# Nanobody edits against a DUF1244 protein

The starting design was a 120-residue nanobody modelled against a DUF1244 domain-containing protein from Erythrobacteraceae, possibly just one domain of it.

Target: MSDTQDPLDMLPDDVAADAFRRLVRHLQHRHDAQNIDLMGLSGFCRNCLADWIRDAGYDGSKDQARELIHGMPMDEWKATRQTEATPEQLDRMKASVAKNA

Starting nanobody: QVQLVESGGGLVQAGGSLRLSCAASGSISIFILMGWYRQAPGKQREVVATSNRGGRTKYADSVKGRFTISRDNDKNTVDLQMNNLKPEDTADYYCRANRRLSLFESAEYWGQGTQVTVSS

Co-folded model of the target and the binder:
Amino acid sequence: MSDTQDPLDMLPDDVAADAFRRLVRHLQHRHDAQNIDLMGLSGFCRNCLADWIRDAGYDGSKDQARELIHGMPMDEWKATRQTEATPEQLDRMKASVAKNA
Amino acid sequence: QVQLVESGGGLVQAGGSLRLSCAASGSISIFILMGWYRQAPGKQREVVATSNRGGRTKYADSVKGRFTISRDNDKNTVDLQMNNLKPEDTADYYCRANRRLSLFESAEYWGQGTQVTVSS
Repeated sequence: MSDTQDPLDMLPDDVAADAFRRLVRHLQHRHDAQNIDLMGLSGFCRNCLADWIRDAGYDGSKDQARELIHGMPMDEWKATRQTEATPEQLDRMKASVAKNA
Repeated sequence: QVQLVESGGGLVQAGGSLRLSCAASGSISIFILMGWYRQAPGKQREVVATSNRGGRTKYADSVKGRFTISRDNDKNTVDLQMNNLKPEDTADYYCRANRRLSLFESAEYWGQGTQVTVSS
């Protein structure tokens, strides 16, 4: 456990969990922040968070994890929140994702 | 390239104890979640216990208070101490680990299994 000495590992689990839930609720509120733009800026988006909770042991399916992180079913998100990506957004995402490796 | 090898299974009387060990071919610090799963004949594989990188553990309700999972980064093992064993614990036990390879890709590794038989 402590043999890695990563400062993030020393953060108490309940503090990390509360902060994570606040992050997710903020992203749910900011439905104007498109997943494509989050990808372009930071190399990850809501879908990544859904994958990461499954990595950490969340029992739900991929679709259930995505619904949890988005705060609504993905069909509803795509119909009411998601906009069509522009070529510029796609190019920025591609460049950003290349930096993740 | 990652290999997980289980050991410690066998035949034991009800009420007895066994310790299962899962040795990894590389450092276990690369894994997000490690755990033990079991599959009894004719049943689906079920989670028994998990341990995350930070040391948080989870247990199936059927084994709480009787089983203990532990990680040892120096030995590159994850162990399952099984106490007060019951015939219902009879199963093949499998070690599992996962890691994130990239933003879009994860890897999941399983051992080959070790048989635990609990006689009454």

Numbering runs sequentially along each chain rather than by an antibody scheme, and residues are the binder's unless marked as the target's. CDR1 rested on target Asp55 and Ala56, and CDR2 reached target Asp13. CDR3 made polar contacts with target Asp55 and nonpolar ones with target Met39 and Cys48. Every structure and binding outcome here was computed, not measured.

## 1. Gly54→Val/Gly55→Ile

Neither CDR2 glycine touched the target consistently. The pair of edits was predicted to be unfavorable for binding. No reliable pose emerged, perhaps because branched side chains restrict backbone shapes that glycine allows.

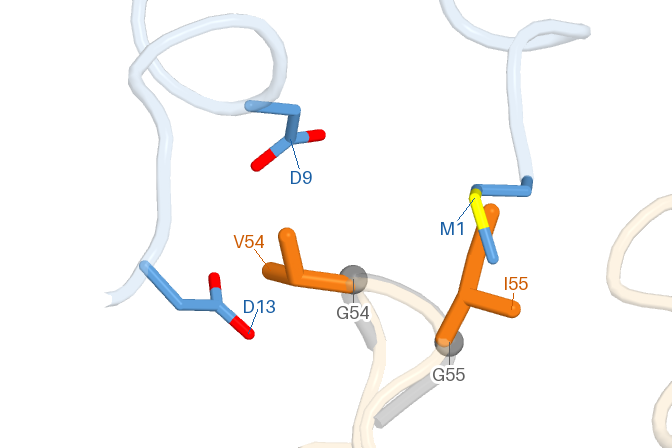
Gly54→Val/Gly55→Ile overlaid on the earlier pose near target Asp9 and Asp13, with old side chains gray, new ones orange and target residues blue. Throughout, dashed lines are the polar contacts of just the one model drawn; the description keeps to bonds found in a majority of the models.

## 2. Leu33→His/Gly55→Leu/Arg56→Lys

Leu33 lay against target Ala56, Gly55 had no lasting contact, and Arg56 formed a salt bridge with target Asp13. The model expected binding to fall sharply. Placement became uncertain; lysine kept the charge, but any of the edits could have been responsible.

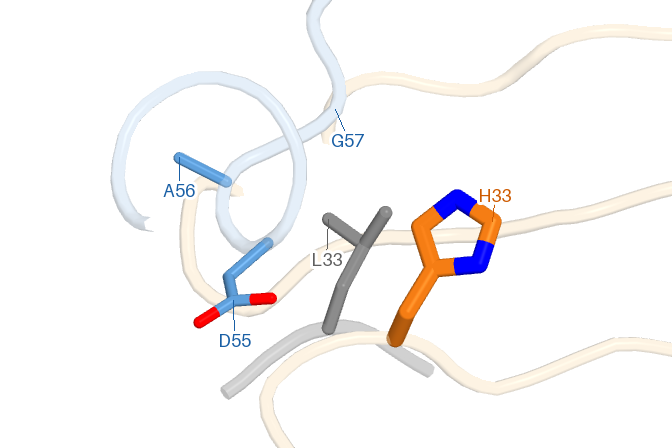
Leu33→His beside target Asp55, Ala56 and Gly57.

## 3. Leu33→Phe/Phe104→Trp

Leu33 touched target Ala56, and Phe104 in CDR3 touched target Met39. Against the working design, this mutant likely lost heavily on binding. It had no dependable pose, and either larger side chain may have crowded the interface.

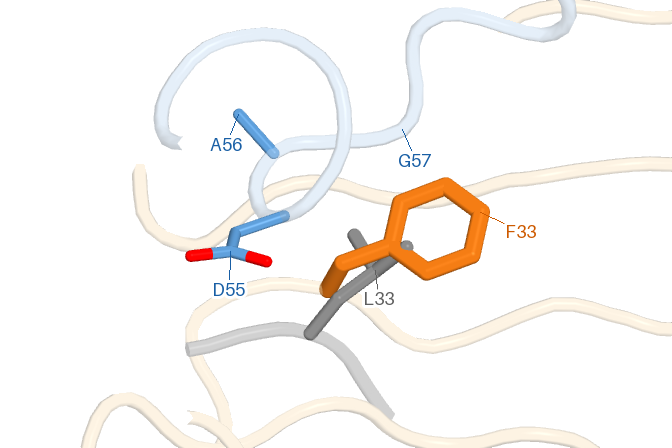
Leu33→Phe beside target Asp55, Ala56 and Gly57.

## 4. Ile32→Asn/Arg56→Asp/Arg100→Lys

Ile32 in CDR1 leaned on target Asp55, while Arg56 and CDR3's Arg100 paired with target Asp13 and Asp55, respectively. The bottom line was much poorer predicted binding. The pose was unresolved, and an acid facing target Asp13 was one plausible cause.

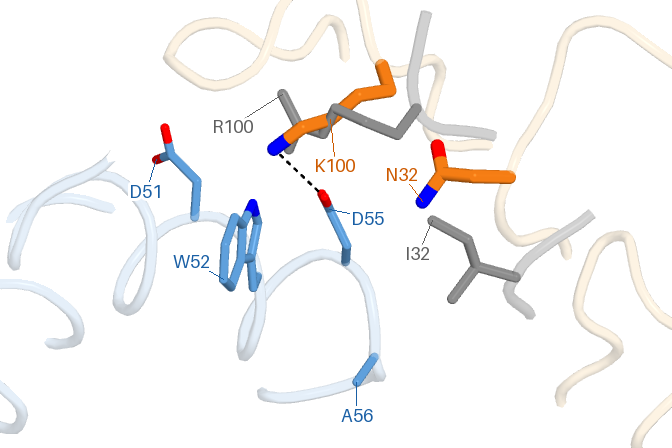
Arg100→Lys and Ile32→Asn near target Asp51 and Asp55.

## 5. Arg53→Lys/Leu103→Ile

Arg53 in CDR2 had no stable contact, and Leu103 in CDR3 sat against target Met39 and Cys48. Judged against the working design, the mutant's modelled hold was firmer, and both edits were carried forward. Lys53 also stayed clear, while Ile103 met target Phe44, Cys48 and Trp52. Its different branching may have suited this aromatic patch, though neither edit was tested alone.

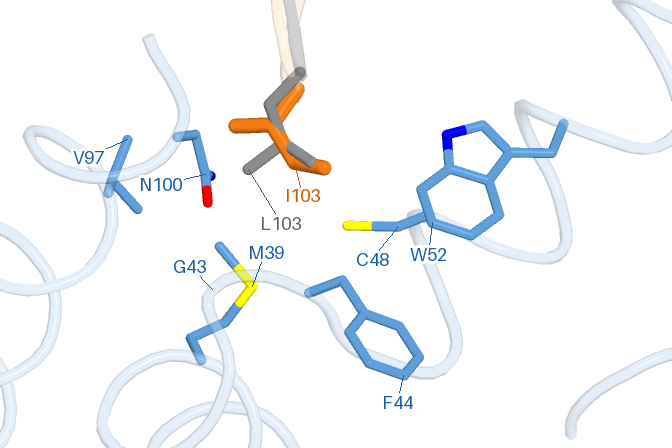
Leu103→Ile among target Met39, Phe44, Cys48 and Trp52.

## 6. Leu33→Phe/Ile103→Val/Phe104→Lys

Leu33 contacted target Ala56, Ile103 filled the aromatic patch, and Phe104 now touched target Met39 and Val97. The prediction was a large regression from the working design. No trustworthy pose remained; placing a charge against nonpolar residues may have contributed.

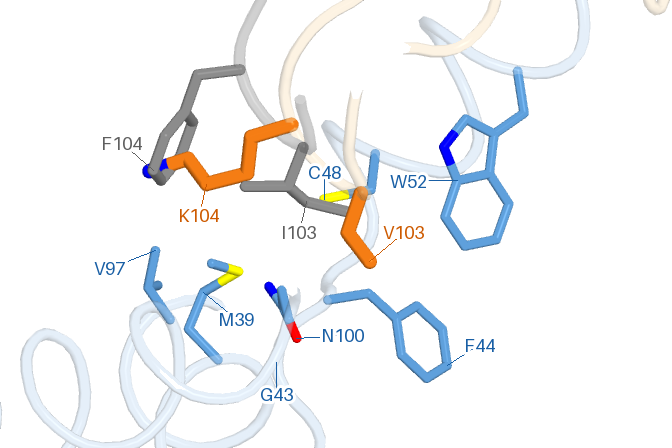
Ile103→Val and Phe104→Lys near target Met39, Trp52 and Val97.

## 7. Arg56→Leu/Phe104→Trp

Arg56 lay against target Asp13 in a salt bridge, and Phe104 covered target Met39 and Val97. The edits were computed to be strongly unfavorable for binding. The model could not place the mutant reliably. Leucine cannot pair with an acid, and tryptophan may have been too bulky.

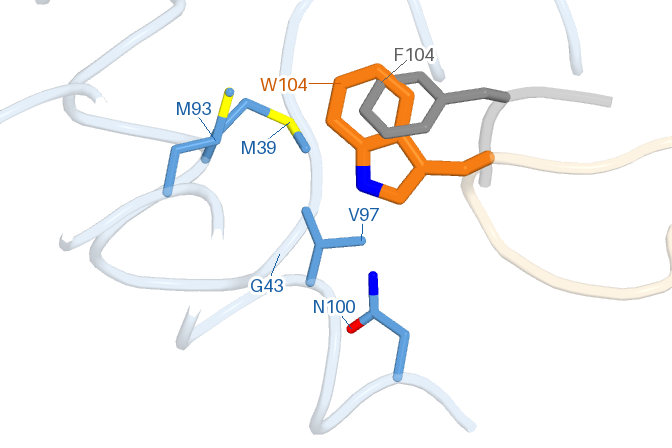
Phe104→Trp near target Met39 and Val97.

## 8. Ile32→Leu/Arg56→Lys/Arg100→Gly

Ile32 and Arg100 both met target Asp55, and Arg56 met target Asp13. The model expected binding to drop steeply. It found no clear pose, possibly because one salt bridge was removed and the other altered.

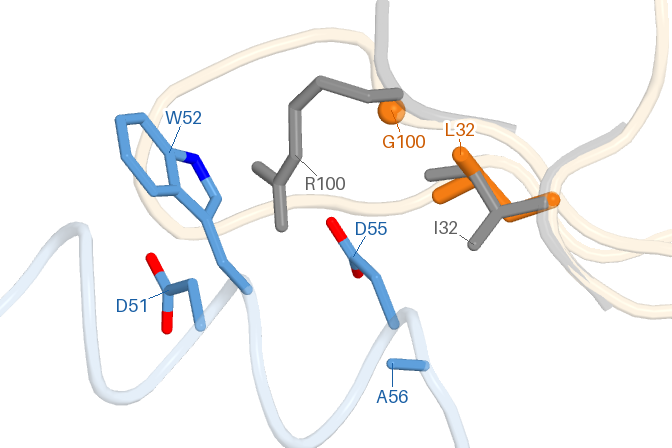
Ile32→Leu and Arg100→Gly overlaid on the earlier pose near target Asp51 and Asp55.

## 9. Ile32→Leu/Arg100→Glu/Ile103→Arg

Ile32 and Arg100 engaged target Asp55, and Ile103 touched target Phe44, Cys48 and Trp52. Against the working design, the mutant likely lost by a wide margin on binding. Its placement was unreliable. Glutamate could repel the target's acid, and arginine probably suited the nonpolar patch poorly.

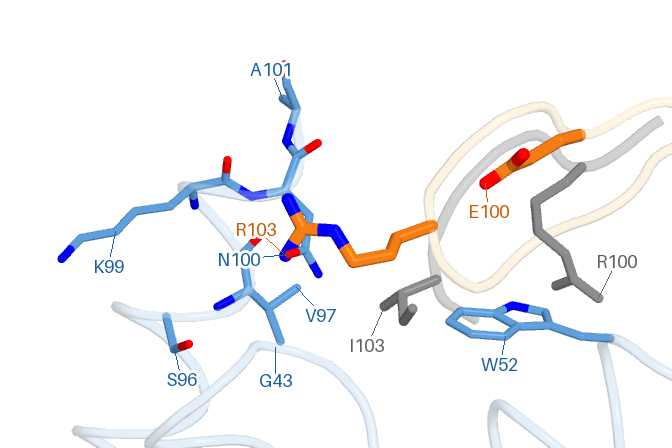
Ile103→Arg and Arg100→Glu overlaid on the earlier pose near target Trp52, Val97 and Asn100.

## 10. Arg56→Tyr/Arg100→Lys/Phe104→Trp

The arginines bridged to target Asp13 and Asp55, and Phe104 rested on target Met39 and Val97. The net result was far poorer predicted binding. No pose was convincing, as in the other Trp104 mutants, though each carried additional edits.

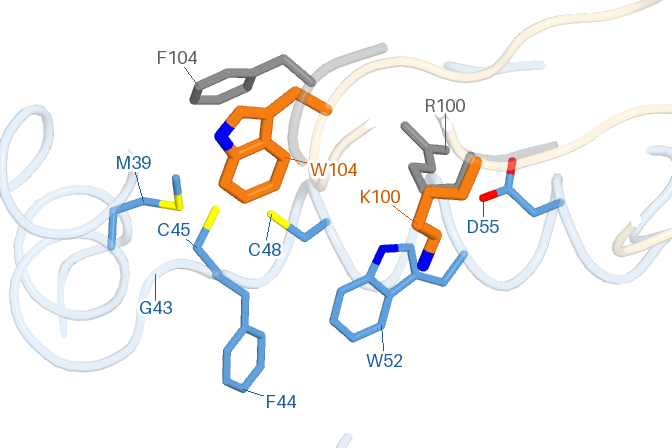
Phe104→Trp and Arg100→Lys overlaid on the earlier pose near target Met39, Trp52 and Asp55.

## 11. Arg100→Tyr/Ile103→Pro/Ser106→Gly

Within CDR3, Arg100 paired with target Asp55, Ser106 grazed it, and Ile103 occupied the aromatic patch. The mutant's modelled hold was much looser than the working design's. Its position was undetermined. A charge was gone, and proline and glycine may have reshaped the loop.

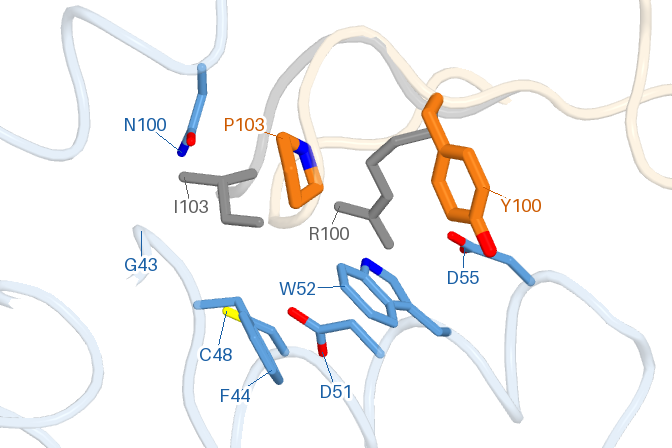
Ile103→Pro and Arg100→Tyr overlaid on the earlier pose near target Cys48, Trp52 and Asp55.

## 12. Asn98→Phe/Ile103→Phe

Asn98 in CDR3 hydrogen-bonded to the backbone of target Asp55, and Ile103 touched target Phe44, Cys48 and Trp52. This entry was a major predicted step back from the working design. No credible pose appeared. Phenylalanine's side chain cannot make that hydrogen bond, and either ring may have fitted badly.

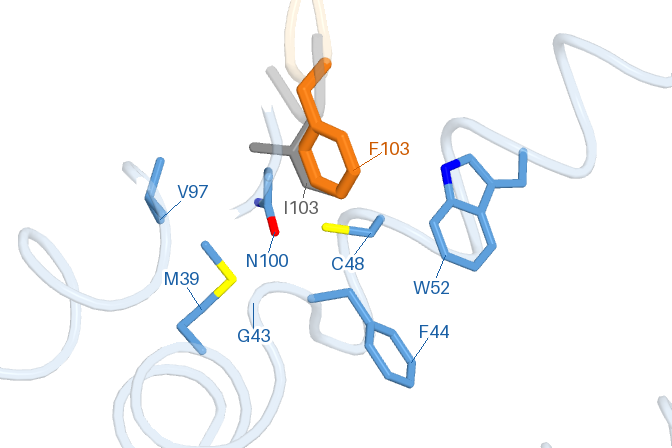
Ile103→Phe among target Phe44, Cys48 and Trp52.

## 13. Ile32→Val/Asn98→Arg/Ala107→Tyr

Ile32 touched target Asp55, Asn98 bonded to its backbone, and Ala107 in CDR3 had no regular partner. The edits were predicted to be favorable for binding and joined the working design.

Val32 kept its contact, and Tyr107 made none consistently. Arg98 formed a salt bridge with target Asp55 and hydrogen-bonded to the backbone of target Arg54, despite their like charges. Leu33 shifted from target Ala56 to Gly57, Asn52 gained packing and a backbone hydrogen bond at target Ala56, and Arg56 lost its packing against target Asp13. The added salt bridge plausibly helped, but its effect was not isolated.

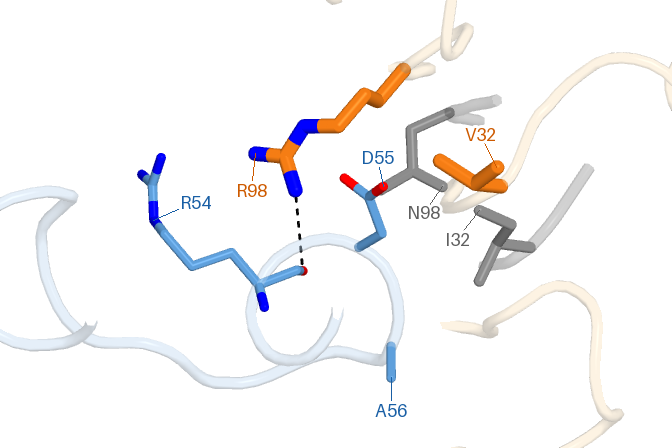
Asn98→Arg and Ile32→Val beside target Arg54, Asp55 and Ala56.

## 14. Lys58→His/Ser102→Asn/Ser106→Ala

Lys58 in CDR2 hydrogen-bonded to the backbone of target Gly57, while neither CDR3 serine had a persistent contact. The model expected binding to rise, and all three edits were kept. None of the new residues touched the target consistently, and Arg98 lost its backbone hydrogen bond. The contacts did not explain the gain.

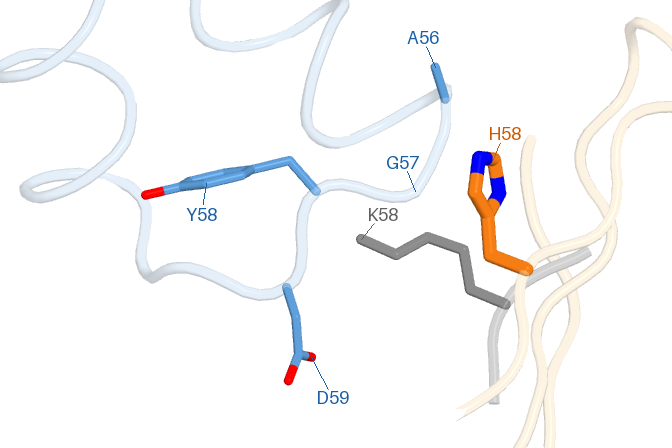
Lys58→His near target Gly57, Tyr58 and Asp59.

## 15. Ile28→Thr/Ile103→Leu/Phe104→Ala

Ile28 in CDR1 had no steady partner, Ile103 touched target Cys48 and Trp52, and Phe104 touched target Met39 and Val97. Against the working design, this mutant likely lost on binding. Thr28 and Ala104 made no lasting contact, Leu103 reached only target Cys48, and Arg100 lost a salt bridge it had been making with target Asp51. Reduced nonpolar packing probably contributed.

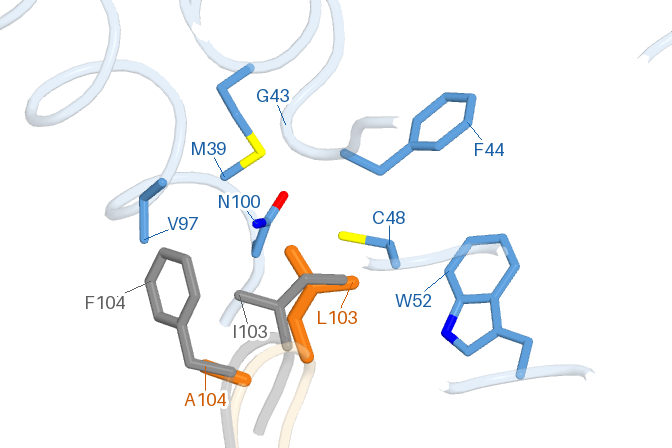
Ile103→Leu and Phe104→Ala near target Met39, Cys48, Trp52 and Val97.

## 16. Arg96→His/Arg98→Lys/Arg100→Tyr

In CDR3, Arg96 and Arg98 lay near the like charge of target Arg54. Arg98 also paired with target Asp55, and Arg100 with target Asp51 and Asp55. The upshot was much weaker predicted binding. No pose held up, suggesting that disrupted salt bridges outweighed any relief of repulsion.

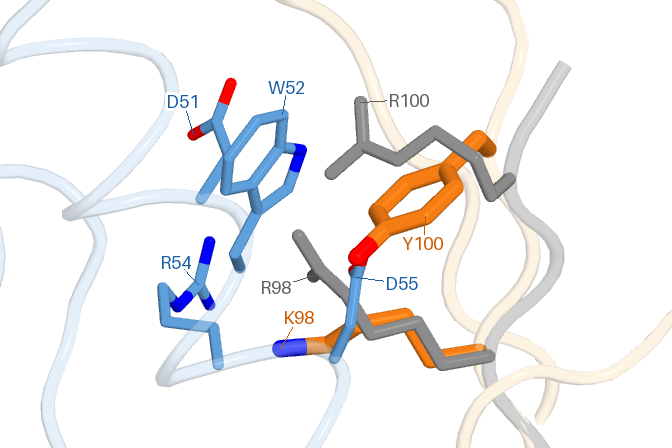
Arg98→Lys and Arg100→Tyr overlaid on the earlier pose near target Asp51, Arg54 and Asp55.

## 17. Val32→Ile/His58→Lys/Arg98→Asn

These edits restored starting residues. Val32 had touched target Asp55, His58 had no steady partner, and Arg98 had met target Arg54 and Asp55. The modelled hold was looser than the working design's.

Ile32 still touched target Asp55, Asn98 bonded to its backbone, and Arg100 gained packing there. Lys58 stayed clear, and Arg96 no longer lay near target Arg54. Losing Arg98's salt bridge, along with Asn52's contacts at target Ala56, may explain the decline.

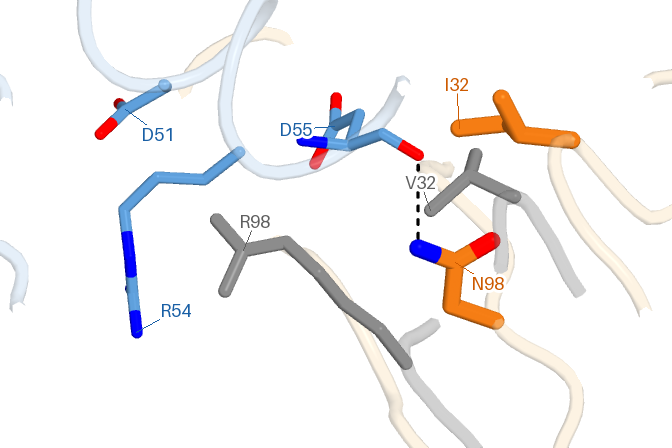
Arg98→Asn and Val32→Ile near target Asp51, Arg54 and Asp55.

## 18. Arg98→Trp/Phe104→Leu

Arg98 lay against target Arg54 and paired with target Asp55, while Phe104 covered target Met39 and Val97. The prediction was a severe regression from the working design. Trp98 touched both former partners, with a hydrogen bond replacing the salt bridge, and Leu104 only brushed its own. Ile103 gained target Phe44, but Arg100 lost target Asp51. Both lost charge pairing and thinner packing could have mattered.

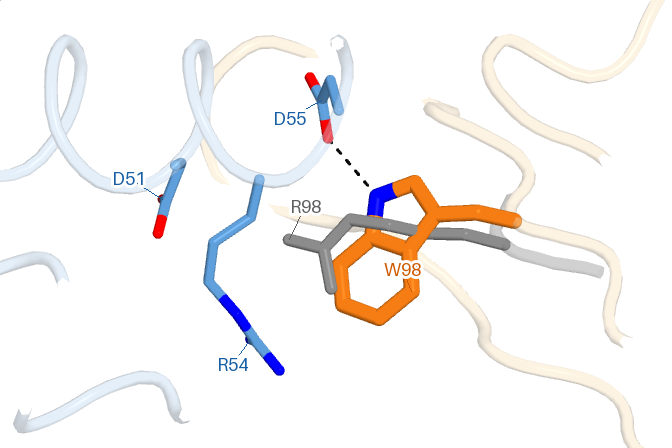
Arg98→Trp beside target Asp51, Arg54 and Asp55.

## 19. Arg56→Asp/Arg98→His/Ile103→Val

The arginines paired with target Asp13 and Asp55, and Ile103 touched target Cys48 and Trp52. The edits were computed to be highly unfavorable for binding. Asp56 faced the like charge of target Asp13, His98 offered only a hydrogen bond to target Asp55, and Val103 no longer reached target Trp52. Each could have contributed.

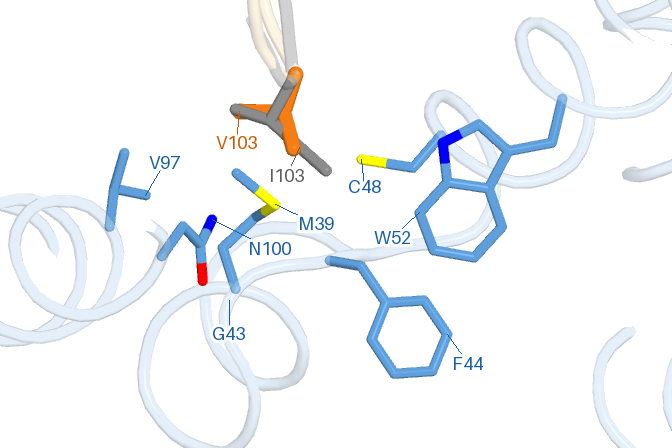
Ile103→Val near target Phe44, Cys48 and Trp52.

## What the predictions favor

The best design was mutant 14, which also carried the edits of mutants 5 and 13. It was predicted to bind far better than the start, with a confidently modelled interface.

Final nanobody: QVQLVESGGGLVQAGGSLRLSCAASGSISIFVLMGWYRQAPGKQREVVATSNKGGRTHYADSVKGRFTISRDNDKNTVDLQMNNLKPEDTADYYCRARRRLNIFEAYEYWGQGTQVTVSS

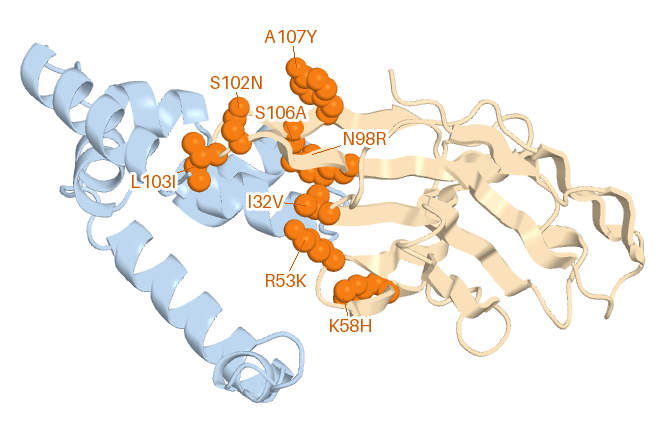
The final complex, with the target pale blue, the binder pale orange and side chains that differ from the start as orange spheres.

The predictions favored arginines facing the target's acids: Arg56 at target Asp13, Arg98 at target Asp55, and Arg100 at target Asp51 and Asp55. Glu108 paired with target Arg54, perhaps offsetting the nearby charges of Arg96 and Arg98.

They also favored well-fitted nonpolar side chains, with Ile103 on target Cys48 and Trp52, Phe104 on target Met39 and Val97, Val32 on target Asp55, and Leu33 on target Gly57. Asn52 supplied a hydrogen bond to target Ala56's backbone, while framework Tyr37 and Val47 met target Asp59.

Because edits always came in groups, single-position preferences remain inferences. The predictions argued against replacing the salt-bridging arginines, even with lysine, and against larger or charged residues at 103 and 104. They also disfavored shrinking Phe104, putting rings at 33, or adding bulk at Gly54 and Gly55.